Fitting a minibinder to a Peptidase M48 domain-containing protein

How can a small helical protein complement a surface that mixes hydrocarbon, aromatic rings and charged groups? This site on a Peptidase M48 domain-containing protein from a Flavobacteriales bacterium presents all three, spread over helices, strands and loops.

The target sequence: MRLLEADGRLTHATRLLLGAASGVPDTLLALAQVRPKEQNWLRFPWYPTAQGGGAFVLGHRIYVHRRFLRPGDGRALLLMLAHEVGHLPHAAPFGFGAVGRARFVLWAAGHYLMSALRHGRHAHRRARIEQEAERGRWVLSKLIHDTPTDPPEQQLHTAETMRQWLLRHEASIRALHRAYPGWRA

The starting binder, 68 residues long: NMMIEMSKTAIEDLQESPIPEREKELAQKLIVFHRALIKFLQTGSPDDFADVIRAAKEAQKVIQRLNS

Structure prediction before any mutation:
């Protein structure tokens, strides 16, 4: 199972799967570049964050802990990317240069640092941001669960095999998008 | 801490990338902000938090000038 090109871009088959699961436009998925990050990080224990650990987005870059880039961890990486690509639309308005990425972190820090982040308008806005990103992971997780004899990972060989898999499961994918409950704590 | 790692990455990006002349002041203010944020997240000190707020205000002033 190959999710990434040598330069860290998503393979075409991966973009097709993640696009269907997340609803993120291919114009953003095609720009995405996965990069390793050397150090692990800890979540703030007092912030209600989505599944922390492993990854974050800055501009078009998806930084992942290198443990997810090892051979044999492809499903874990795929599910993590299904969430993280959902942040590409959040980061894109700041631009894809170094200044834009740093401005995005300033913006994100504003939501984390205010004393009201847990109990006020900032906590609600953060929850909505994570709700928008989590759609992809939730839908993909359900697709994997619902296809034990025809898993999507087995179709990541080419764009054509993935297009055919998506066509076979088109109704299920639409139903999961309708069923997505939105943000859950 | 994820926020610490995001800020460290943003600083590395700013230091390793060519910065357009019109954005060089903003890049400097953002480095100051991110260093202050890292320090505050490590110490929890109210004085360090005040430094974060001051640095954020300085960066926002530059952003507003660039957008006007």
């Amino acid at each position: 199972m190959r999710l990434l090109e040598a330069d860290g871009r998503l393979t075409h088959a991966t973009r097709l799967l993640l696009g269907a699961a997340s609803g993120v436009p291919d114009t953003l998925l095609a720009l995405a570049q996965v990069r390793p990050k050397e150090q692990n990080w800890l979540r703030f224990p007092w912030y209600p964050t989505a599944q922390g650990g492993g990854a974050f987005v800055l501009g078009h870059r998806i930084y992942v802990h290198r443990r997810f880039l090892r051979p044999g961890d492809g499903r874990a990486l795929l599910l993590m990317l299904a969430h993280e690509v959902g942040h590409l639309p959040h980061a894109a308005p700041f631009g894809f240069g170094a200044v834009g990425r740093a401005r995005f972190v300033l913006w994100a820090a504003g939501h984390y640092l205010m004393s009201a982040l847990r109990h006020g308008r900032h906590a609600h806005r953060r929850a909505r941001i994570e709700q928008e990103a989590e759609r992809g992971r939730w839908v993909l997780s359900k697709l994997i669960h619902d296809t034990p004899t025809d898993p999507p990972e087995q179709q990541l060989h080419t764009a054509e095999t993935m297009r055919q898999w998506l066509l076979r499961h088109e109704a299920s994918i639409r139903a999961l998008h309708r069923a997505y409950p939105g943000w859950r704590a | 801490n994820m926020m610490i790692e995001m800020s460290k990455t943003a600083i590395e990006d700013l230091q390793e990338s060519p910065i357009p002349e019109r954005e060089k002041e903003l890049a400097q203010k953002l480095i100051v902000f991110h260093r202050a944020l890292i320090k505050f997240l490590q110490t929890g000190s109210p004085d360090d938090f005040a430094d974060v707020i001051r640095a954020a205000k300085e960066a926002q002033k530059v952003i507003q000038r660039l957008n006007s």

All structures and binding changes here are computed by a model, not measured. Each mutant alters the binder and is compared with the current lead, the best design so far.

Q: Ser7, in the binder's first helix, only grazes target Val105. What does S7T do?

A: Predicted affinity is much lower, and the mutant cannot be placed reliably on the target. Threonine's branching may suit this helical position poorly, but there are no dependable contacts to inspect.

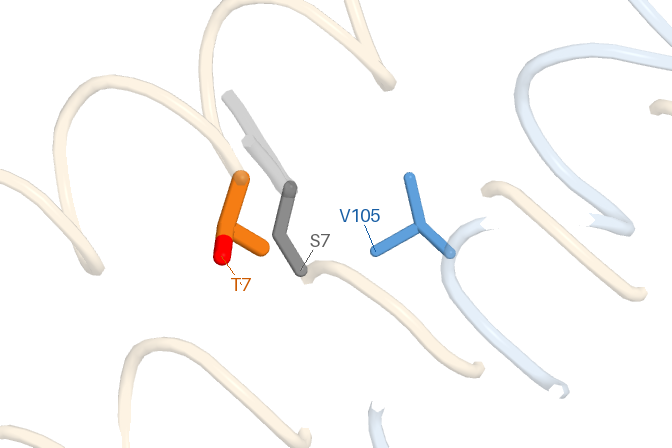
S7T overlaid on the earlier pose near target Val105, with the old side chain gray, the new one orange and the target blue. In every panel, a dashed line is a polar contact in that particular model; some don't hold up in repeat predictions, and the text doesn't count them.

Q: How does S7Y fare at the same spot beside target Val105?

A: Predicted binding is reduced. Tyr7 rests against Val105, but binder Met3, Met6 and Ala10 lose contacts with the target helix, despite gains elsewhere. Serine seems to fit better than either replacement, though size alone cannot explain why threonine fares worse than tyrosine.

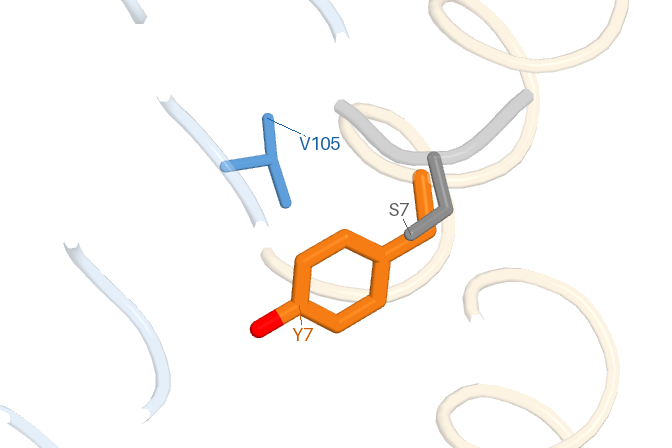
S7Y beside target Val105.

Q: Met3, in the first helix, lies against target Ala108, Ala109 and Tyr112. What follows from M3Q?

A: The calculation strongly disfavors it and finds no reliable binding arrangement. Glutamine's polar amide is probably a poor substitute for methionine on this hydrophobic patch.

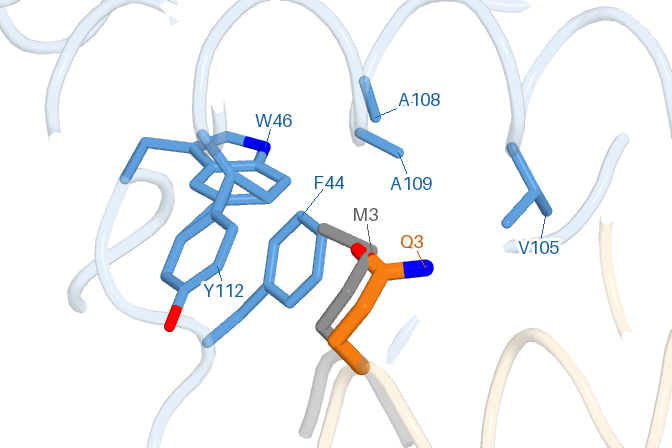
M3Q with target Phe44, Trp46, Val105, Ala108, Ala109 and Tyr112.

Q: Leu41, in the second helix, contacts target Phe44. What about L41R?

A: Predicted affinity decreases. Arg41 merely brushes target Tyr112, so the likely cost is nonpolar packing given up for an unpaired charge.

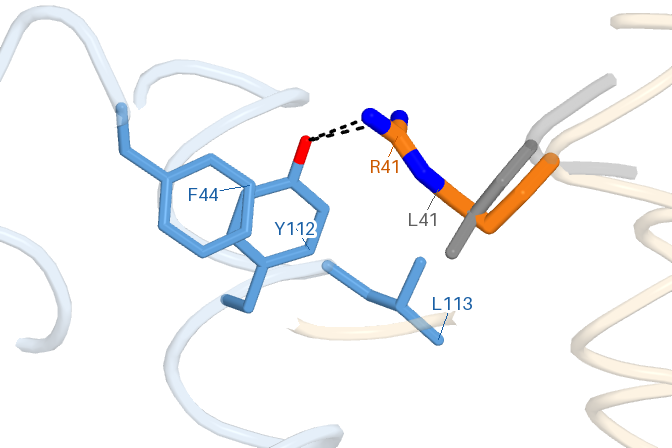
L41R with target Phe44, Tyr112 and Leu113.

Q: Ser17, in the loop after the first helix, just reaches target Ala98 and Arg101. How does S17E compare?

A: Predicted affinity is higher, and this mutant becomes the current lead. Glu17 sits against Ala98 and forms salt bridges with target Arg61 and Arg101. These arginines already pair with binder Asp13 and apparently welcome more negative charge.

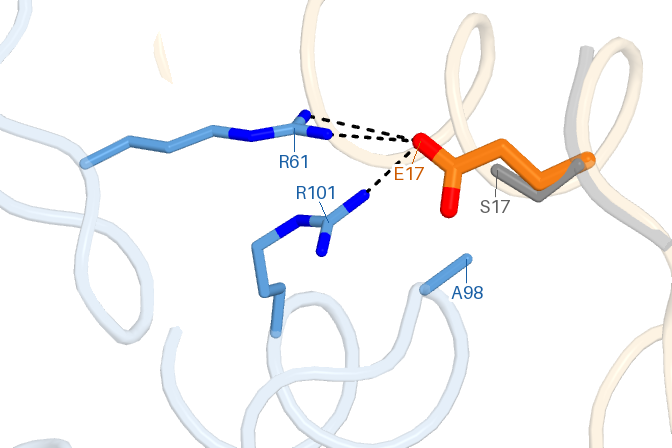
S17E with target Arg61, Ala98 and Arg101.

Q: Leu30, in the second helix, nestles against target Ala102 and Arg103. What is the effect of L30Q?

A: It is predicted to be very harmful. Gln30 keeps the Ala102 contact and hydrogen-bonds to the backbone of target Val99, but leaves Arg103. The new bond probably cannot repay the lost packing and the cost of taking an amide out of water.

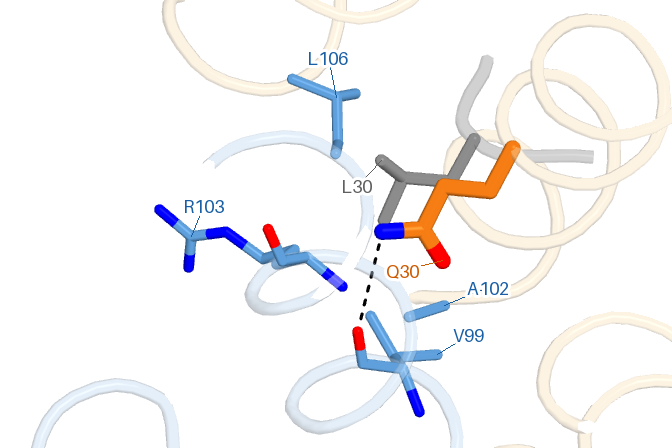
L30Q with target Val99, Ala102, Arg103 and Leu106.

Q: His34, a helical turn further on, hydrogen-bonds to the backbone of target Ala102 and touches Val105. What happens with H34K?

A: Predicted affinity decreases sharply. Lys34 keeps both interactions, so the contacts do not explain the drop. Burying a charge among nonpolar groups is a plausible cause.

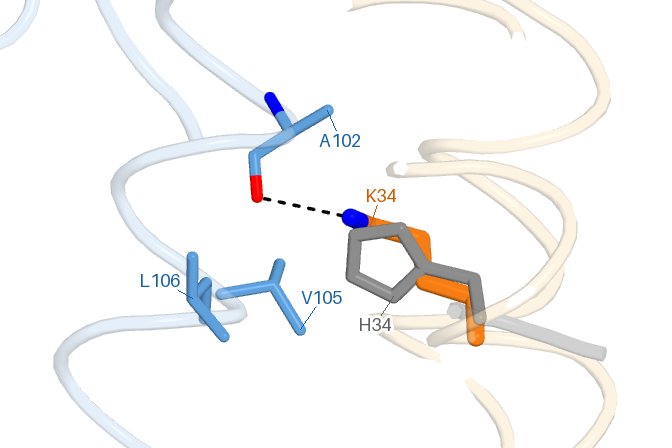
H34K with target Ala102, Val105 and Leu106.

Q: Val52, in the third helix, has marginal contact with target Leu113. How does V52F perform?

A: Predicted binding is essentially unchanged, and valine stays. Phe52 does settle against Leu113, which suggests that extra packing here is worth little.

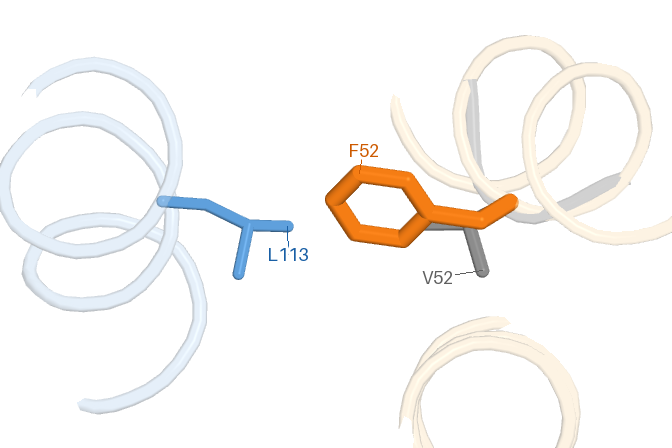
V52F beside target Leu113.

Q: In the current lead, the terminal Asn1 skims target Trp46. What does N1M do?

A: Predicted affinity increases, and N1M joins S17E in the current lead. Met1 lies against target Tyr112, while binder Glu5 gains contact with target Phe56. A flexible nonpolar chain likely suits the tyrosine ring.

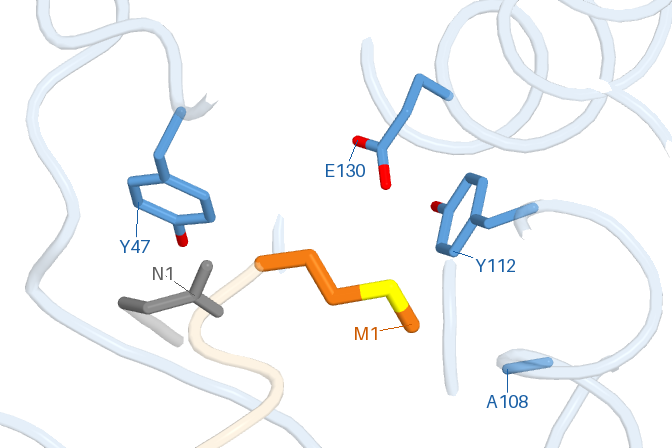
N1M, with the old binder overlaid on the new pose, near target Tyr47, Ala108, Tyr112 and Glu130.

Q: Ala50, in the third helix, makes no lasting contact with the target. What comes of A50K?

A: The mutation is predicted to be harmless, but brings no clear gain and is not kept. Lys50 also finds no consistent partner, presumably remaining in solvent.

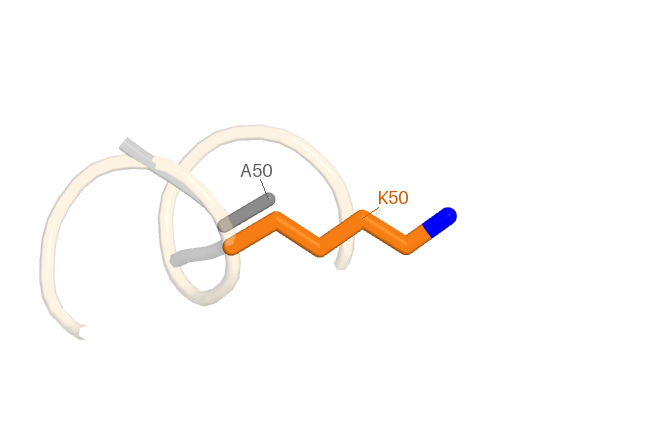
A50K, with no target residue near enough to draw.

Q: His34 still meets target Val105 and bonds to the Ala102 backbone. How does H34M fare?

A: The calculation favors it, so it is carried forward. Met34 gives up the hydrogen bond and fits against Ala102 and Val105. Since lysine keeps that bond yet fares badly, nonpolar character appears to matter more here than hydrogen bonding.

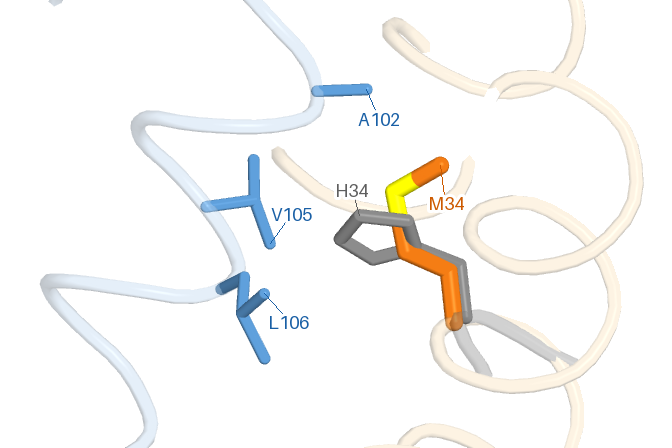
H34M with target Ala102, Val105 and Leu106.

Q: Neighboring binder Phe33 covers target Leu106 and Ala109. What about F33K?

A: Predicted affinity is lower. Lys33 reaches Leu106 but not Ala109, and other contacts shift. A slender charged chain probably covers this hydrophobic surface less well than a ring.

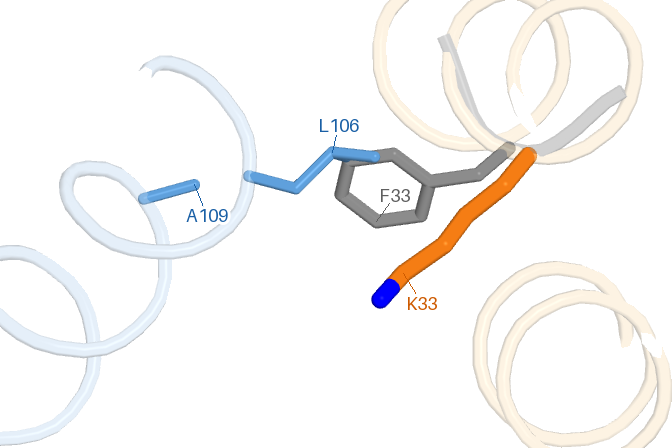
F33K with target Leu106 and Ala109.

Q: Ala59, in the third helix, lightly touches target Leu106. What does A59W bring?

A: It is disfavored by the calculation. Trp59 presses against Leu106, while binder Leu26 loses contact with target Arg103. The bulky ring may disturb how the neighboring helix sits.

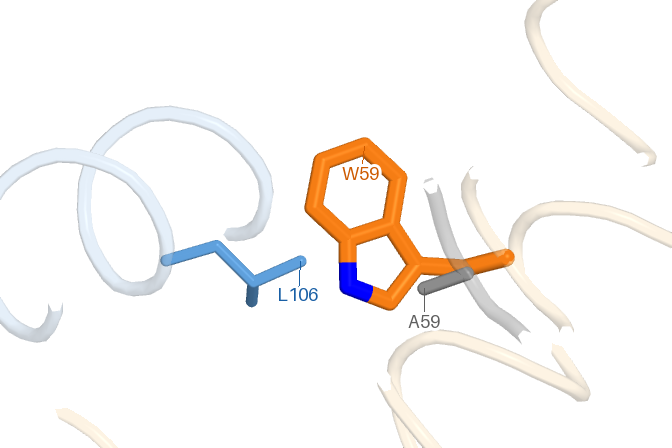
A59W beside target Leu106.

Q: Thr9, in the first helix, contacts target Lys37, Phe56, Leu58 and Tyr63. How does T9V compare?

A: Predicted affinity is about the same, and threonine is retained. Val9 keeps all but the Lys37 contact, and binder Glu12 loses its salt bridge to that lysine. Shape, which valine and threonine share, may count for more than the hydroxyl.

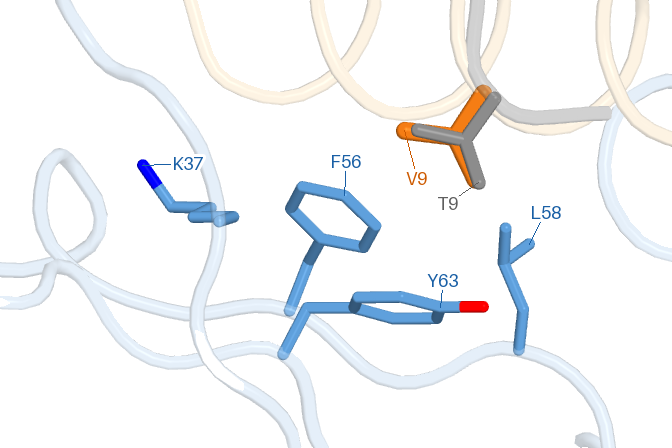
T9V with target Lys37, Phe56, Leu58 and Tyr63.

Q: Glu5, in the first helix, rests on target Gln39 and Phe56. What happens with E5S?

A: Predicted binding is greatly reduced. The binder adopts a different pose, with Ser5 against target Arg2. The longer glutamate may help hold the original arrangement, though so broad a change obscures the cause.

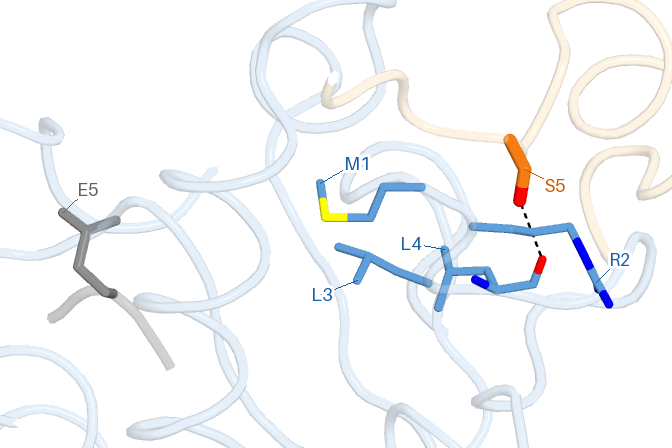
E5S, with the old binder overlaid on the new pose, near target Met1, Arg2, Leu3 and Leu4.

The best design overall carries N1M, S17E and H34M. Its predicted affinity is much higher than the starting binder's, and its interface is modelled with confidence.

Its sequence: MMMIEMSKTAIEDLQEEPIPEREKELAQKLIVFMRALIKFLQTGSPDDFADVIRAAKEAQKVIQRLNS

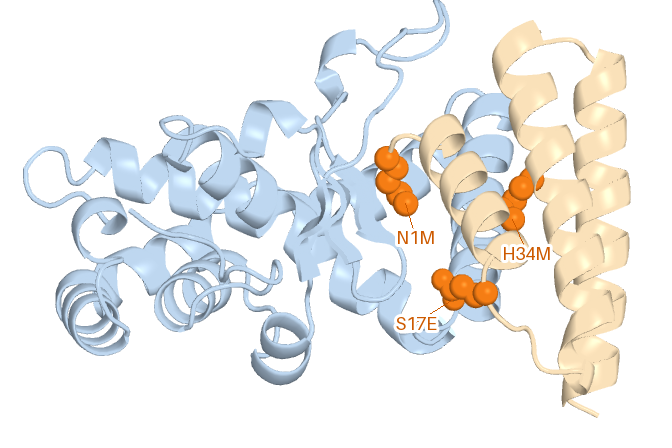
The final complex, with the target pale blue, the binder pale orange and the mutated side chains as orange spheres.

The predictions favor a binder that lays nonpolar side chains along the target helix from Ala98 to Leu113: methionine at binder positions 1, 3 and 34, leucine at 30 and phenylalanine at 33, with Leu41 facing a nearby aromatic loop. They also favor acidic partners for target Arg61 and Arg101, supplied by binder Asp13 and Glu17. In the first helix, they support keeping Glu5 and Ser7, with threonine or valine at 9.

They disfavor glutamine at binder positions 3 and 30, positive charge at 33, 34 and 41, and larger residues such as tyrosine at 7 or tryptophan at 59. Matching the local chemistry appears to count for more than simply adding a contact or a hydrogen bond.